The binder covered a largely hydrophobic surface of an ATPase from Pseudomonadota, where aromatic side chains from strands and helices lay among a few polar groups.

Target sequence: MDKYGVVSAADTVRFERLLPGPIERVWAFITESDKRAKWLAAGPMELRMGGGVELTFRNSTVSPIPESIPDKYKQHEDGVGFAAVITRCEPPRLLSHTWGGTDGAASEVTYELAPDGDKVLLVLTHRRLSGRAVMLSISGGWHTHLDILATLLNDEAPPPFWSTFGRLESEYERRFPRA

Starting minibinder, 73 residues: SSASVRYRDGILTFRYESDDGRVYILTADLSGDREAALDNLFMRPYVLAIAGKIEMTFSEQRRMVEEELRRHQ

Co-folded model of the target and the binder:
């Protein structure tokens, strides 16, 4: 299975990942703050249409590097992140929420889970991306975060975040059509 | 849209103004543990880039930061 995201429409990228099961475990790693914090972002989700989402990113904590920094350097009050809203929720198979905001112009990510033997197929679709710069950064980001999720579910050591992300953003620059 | 980076008195300031007039100002205090502060610094440009709040890739933003710091070595 190719781990690279693809442009599936002009404003849309799509990823496919085959993950260890069961489906309820993968669902929990998407929907529960403490589990999601280990690979993507902390924050509550109200799992219903129109429910609120808060995502707080701390990418240094999703790798084995010590996460502690002195409190005087933690200058962001709520962490670095954004609010979003649930647009579809069909546990344990489908979750959709906005990204980067709560209004109708915000982009939207959809997570779809399907059993595949003793594994789970995750299809992640991110649509309404506003331009090439954000498509490159979002694709490098999802690739890196999904690699970390896979290592967690397989009880393996995750890759270092920033060097992996930088390399992948450059790789997507080569893969995606030029403007 | 416009972006600028300034390093002064141990404080790095990244300022971005989007085409719709919104201003994002991010600061990092590099006067203490610089490595930890730089790690935390990269989170802010990263989140803005992946959220579509600025029309620059993370690599472009990182290059601006590194160039400004080099000028003040």

Nothing was measured; all structures and outcomes here were computed predictions.

At the start, the binder's first helix set M43 against target F57, R58, N59 and W162, and I50 against target F57, W99, S137 and I138. Between them, binder Y46 met target G141, F161, W162 and F165 and hydrogen-bonded to H145. On the binder's second helix, F58 and S59 hydrogen-bonded to target E169. Each variant carried binder mutations made on the running best, and these were kept only if it took the lead.

Predicted consequence of M43E with I50V: greatly weakened binding. The variant could not be placed reliably on the target. Glutamate brought charge to a position beside target F57 and W162, while valine shortened the side chain facing target W99, so either could have undermined the packing.

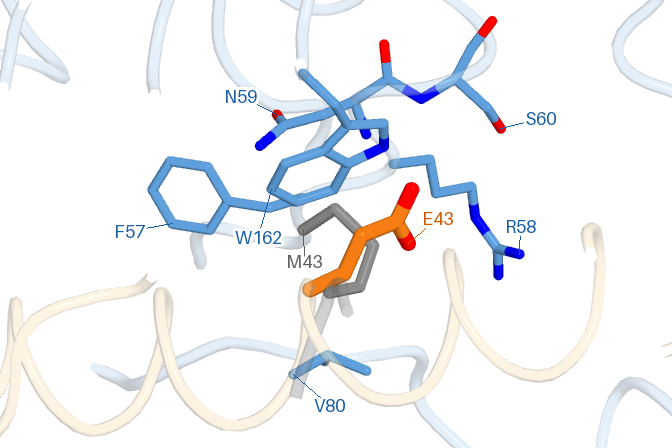
M43E overlaid on the earlier pose near target F57, N59 and W162, with the old side chain gray, the new one orange and target residues blue. Each close-up shows one of several predicted models, with close polar atoms joined by dashes; the text counts only contacts that most of the models share.

The D33E, M43G variant's predicted engagement with the target faded. Glycine gave up the methionine's packing and only grazed target W162. The binder shifted, with its E33 reaching target P70 and its D29 reaching target Y73, but these additions apparently did not make up for the missing side chain.

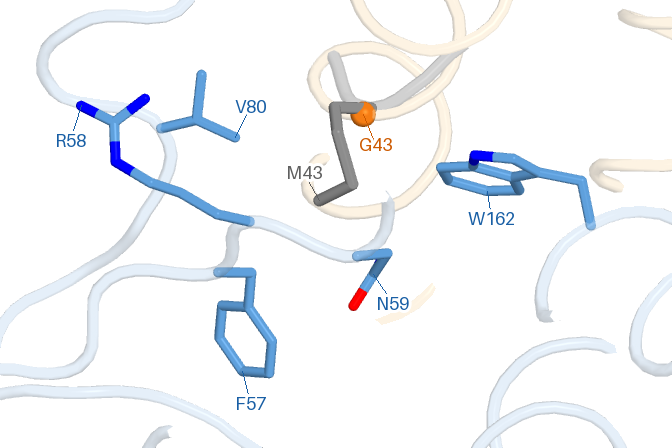
M43G beside target F57, R58, N59, V80 and W162.

Against Y46I with F58Y, the running best was predicted to be the better binder by far. No dependable complex emerged. Isoleucine could not reproduce the tyrosine's hydrogen bond to target H145, and the added hydroxyl at binder position 58 may have sat poorly near target W162 and F165.

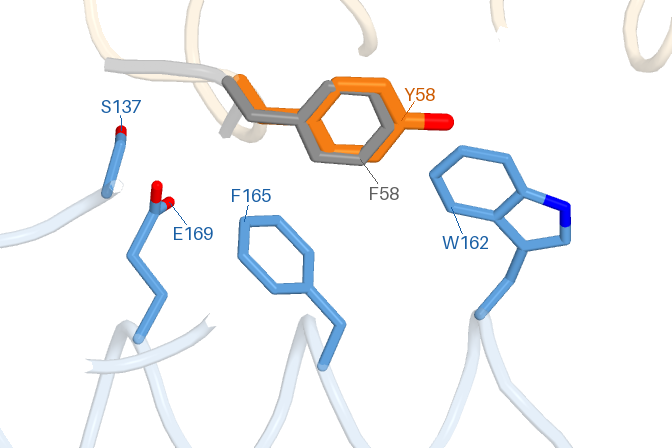
F58Y overlaid on the earlier pose near target S137, W162, F165 and E169.

Judged against the running best, the A28L, M43H variant's modelled hold was much looser, and its placement was uncertain. Binder A28 had made no steady target contact, so leucine there may have disturbed the fold. Histidine, meanwhile, put a rigid, polar ring where flexible methionine had fitted between target F57 and W162.

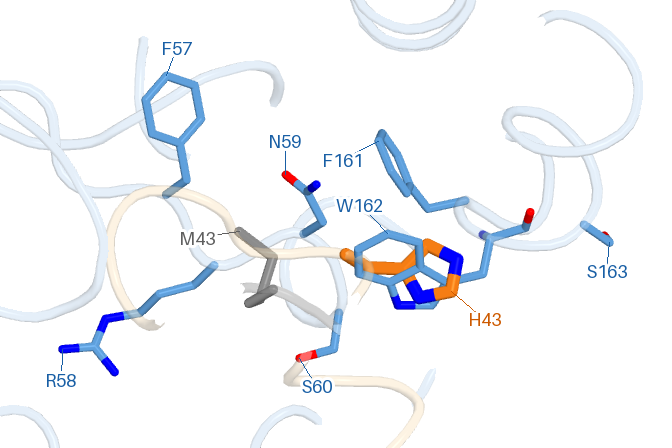
M43H overlaid on the earlier pose near target F57, N59 and W162.

The R44Y, F58V variant's affinity was estimated to be higher than that of the running best. Tyrosine kept the arginine's contact with target V80 and added V62, plausibly covering more hydrophobic surface. Valine let go of target W162 but retained F165 and the backbone hydrogen bonds to S137 and E169. Both mutations were carried forward, their separate contributions unresolved.

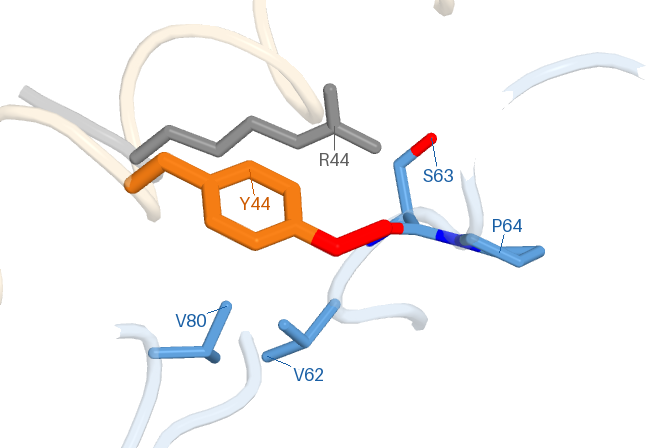
R44Y near target V62 and V80, with the old binder overlaid on the new pose.

Y44I with Y46F was flagged as probably far looser than the running best in the model. Phenylalanine preserved the aromatic packing but lost the hydrogen bond to target H145, suggesting that the hydroxyl mattered. However, the pose also moved: binder I44 and L26 picked up target P64, while binder M43 left target N59.

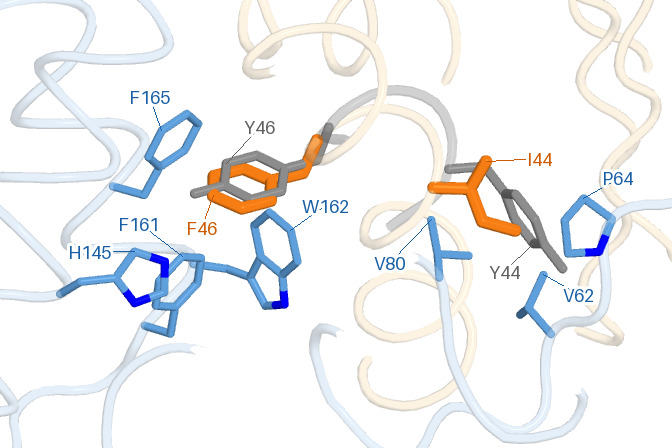
Y46F and Y44I with target V62, P64, V80, H145 and W162.

Computed consequence of F42I with I50A: sharply weakened binding, with no trustworthy pose. Binder F42 had rested on target W162 in the starting design, and I50 had filled the space by target F57, W99 and I138. Shrinking both probably removed too much nonpolar surface.

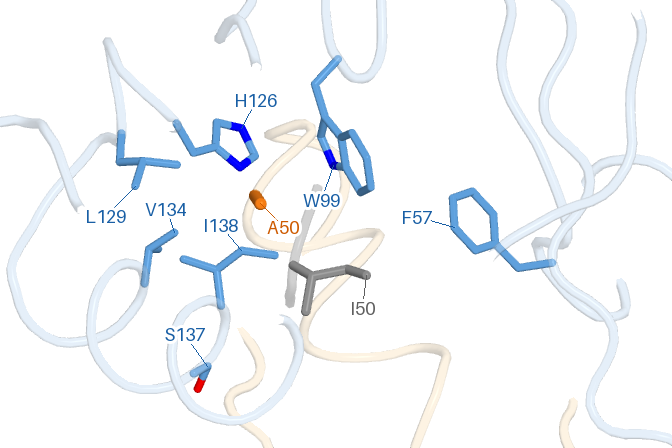
I50A among target F57, W99, S137 and I138.

The M43L, Y44R variant's engagement with the target was predicted to intensify. In a shifted pose, leucine held all the methionine's partners and added target V80, and binder E55 gained a hydrogen bond to target S130. The restored arginine kept target V80 but lost V62, so that contact appeared dispensable. Branched leucine may have filled the hydrophobic site more snugly. The running best now differed from the start by M43L and F58V.

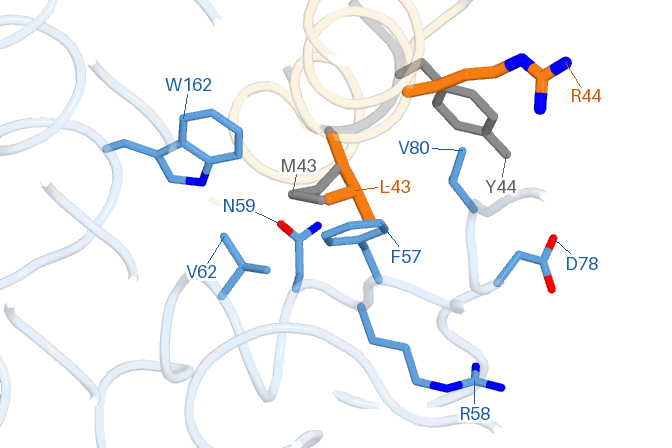
M43L and Y44R near target F57, V62, V80 and W162, with the old binder overlaid on the new pose.

With A51S and V58F introduced, the running best was expected to remain much the better binder. Serine touched target F82 as alanine had, and phenylalanine regained target W162, while binder V47 lost target F82. These modest changes did not explain so large a drop.

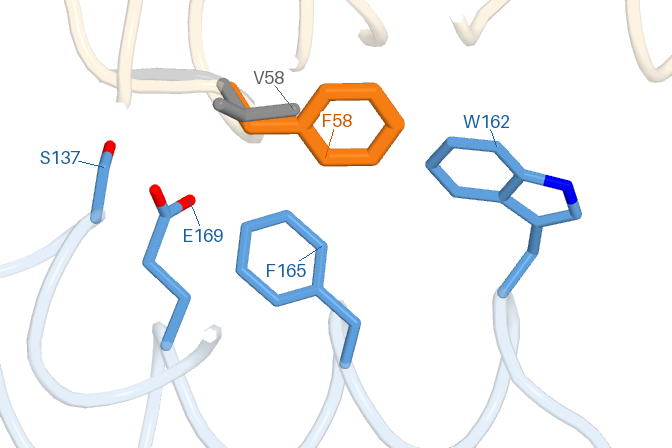
V58F near target W162, F165 and E169, with the old binder overlaid on the new pose.

Compared with the running best, the V58F, R62S variant's computed hold was far looser. Phenylalanine added target W162 and G166 but lost the backbone hydrogen bond to S137, and serine gave up the arginine's glancing contact with target W162. The larger ring may have hindered seating of the second helix despite touching more of the target.

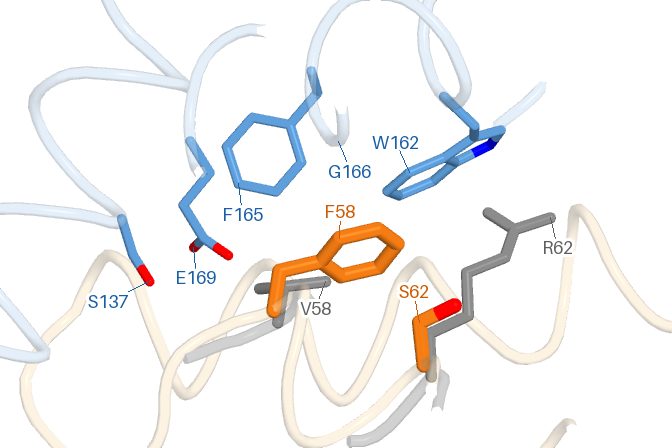
V58F and R62S with target S137, W162, F165, G166 and E169.

The L43E, V58F variant's affinity was estimated to be far below that of the running best. Glutamate hydrogen-bonded to target N59 but abandoned F57 and V80; the binder shifted, and its V47 lost target F82. The polar bonds probably did not repay the lost hydrophobic packing, although binder F58, again against target W162, could have shared the blame.

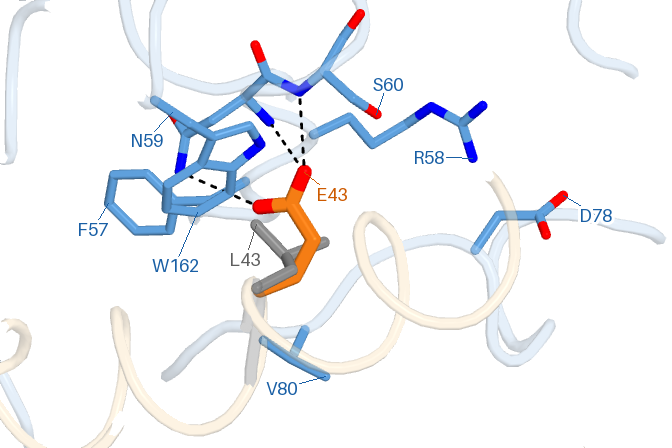
L43E among target F57, R58, N59, V80 and W162.

D39H with L43M was flagged as probably much looser in the prediction than the running best. Histidine exchanged the aspartate's backbone hydrogen bond to target N59 for packing and a hydrogen bond with W162. In the altered pose, methionine lacked the leucine's contacts with target F57, R58 and V80. Methionine had reached the first two in earlier designs, so the shift may have mattered as much as the side chain.

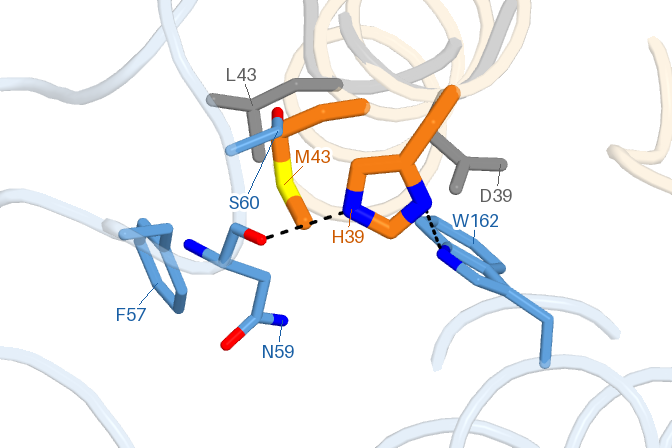
L43M and D39H near target F57, N59 and W162, with the old binder overlaid on the new pose.

Predicted consequence of Y46M with S59H: severely weakened binding. The model settled on no clear arrangement. Methionine lacked both the ring that had met the target's aromatic cluster and the hydroxyl for target H145, while histidine was perhaps too bulky to copy the serine's bonding to target E169.

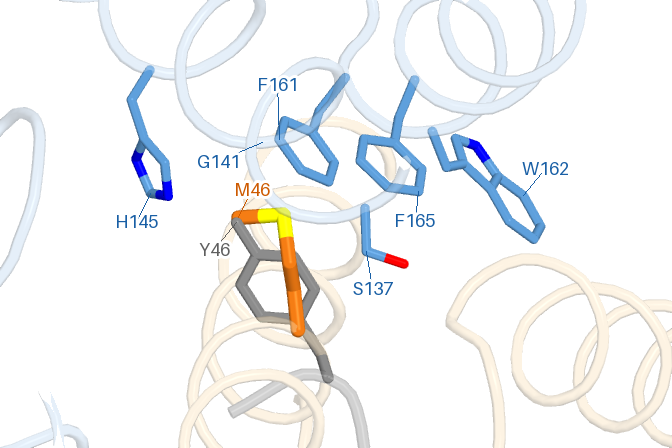
Y46M among target G141, H145, F161, W162 and F165.

The L43A, E55L variant's modelled engagement faded steeply, leaving no reliable contacts to read. Alanine was presumably too short to span target F57, V80 and W162, and a leucine side chain could not replace the glutamate's hydrogen bond to target S130.

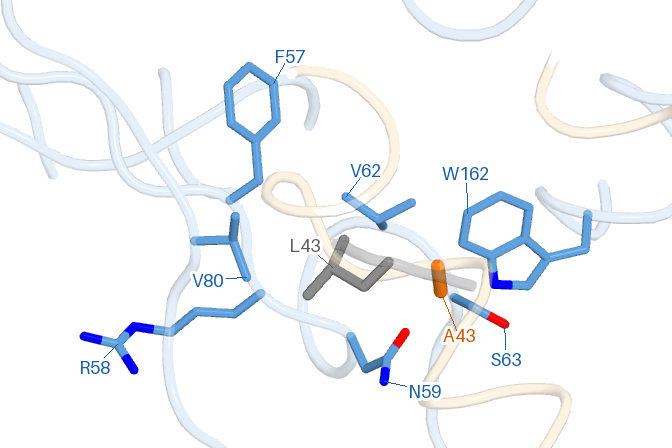
L43A overlaid on the earlier pose near target F57, V80 and W162.

Set against L43A with R62K, the running best was computed to be the far better binder. The variant's position was again unresolved. Lysine conserved the charge of a residue that had only brushed target W162, which made the loss of binder L43 the likelier cause, though it was not tested alone.

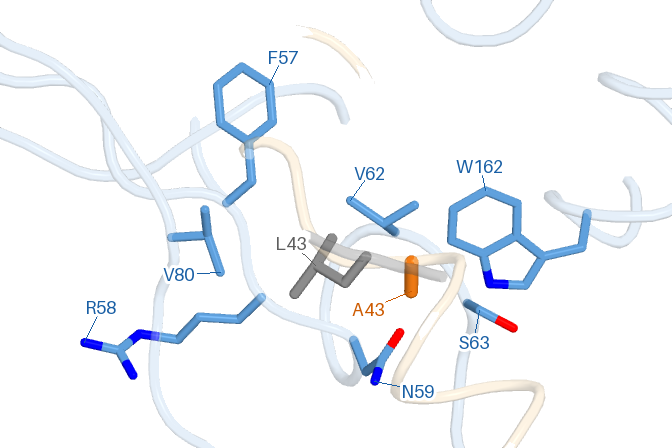
L43A overlaid on the earlier pose beside target R58, N59 and W162.

Judged against the running best, the R44I, I50M variant's predicted hold was much looser. Isoleucine at binder position 44 still touched target V80. Methionine kept target I138 and W99, including the backbone hydrogen bond, but traded F57 and S137 for G141. That site seemed to need the shape of isoleucine as well as its hydrophobicity.

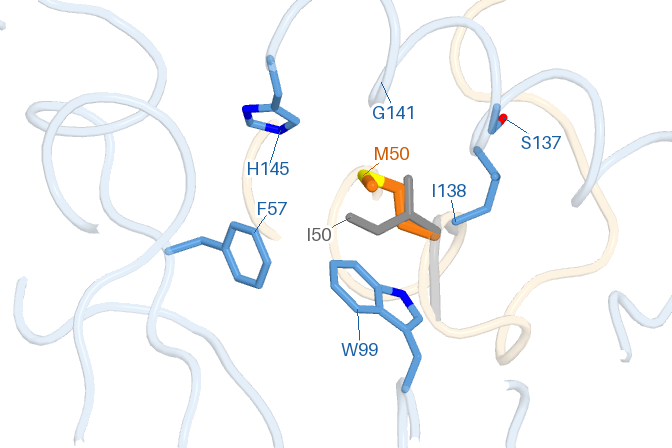
I50M among target F57, W99, S137, I138 and G141.

The P45M, A51S variant's affinity was estimated to be far higher than that of the running best, and both mutations were kept. The contacts did not explain the gain: neither residue at binder position 45 touched the target steadily, serine stayed on target F82, and binder V47 lost its contact there. Replacing proline may have regularized the first helix by restoring a backbone hydrogen-bond donor. A51S had also appeared in a losing variant, but neither mutation was isolated.

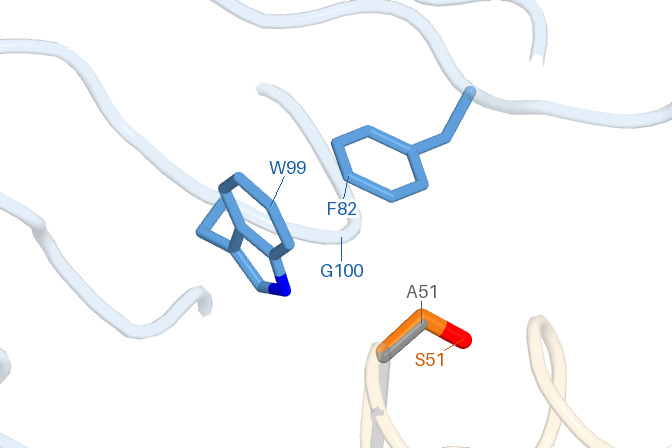
A51S beside target F82, W99 and G100.

This last variant was the best overall. It carried M43L, P45M, A51S and F58V, had a confidently modelled interface, and was predicted to bind far better than the start.

Final sequence: SSASVRYRDGILTFRYESDDGRVYILTADLSGDREAALDNLFLRMYVLAISGKIEMTVSEQRRMVEEELRRHQ

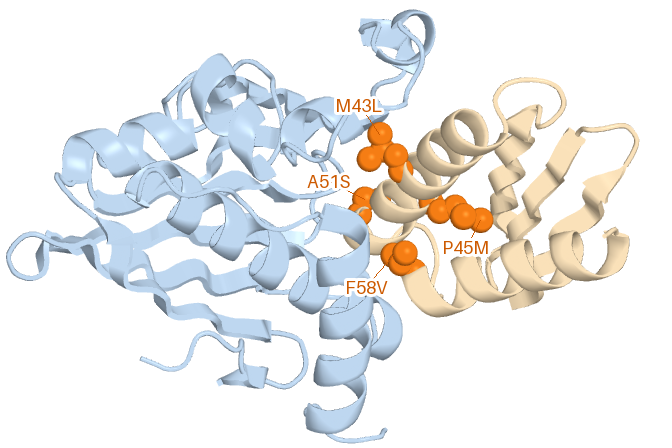
The final complex, with the target pale blue, the binder pale orange and side chains that differ from the start as orange spheres.

The predictions favored an interface carried by binder positions 43, 46 and 50. Position 43 did best with leucine spanning target F57, V80 and W162. Position 46 suited tyrosine, with its ring against target F161, W162 and F165 and its hydroxyl available to H145. Position 50 suited isoleucine, fitted among target F57, W99 and I138. On the second helix, the favored design had compact V58 and S59 hydrogen-bonding to target E169, with the V58 backbone also bonded to target S137. Methionine in place of proline at binder position 45 was favored together with serine at 51.

Because mutations came in pairs, each single-position preference remained an inference. Within that limit, the predictions argued against tiny, polar or charged side chains at binder position 43, replacing the tyrosine at 46, shrinking or reshaping the isoleucine at 50, and returning an aromatic ring to 58.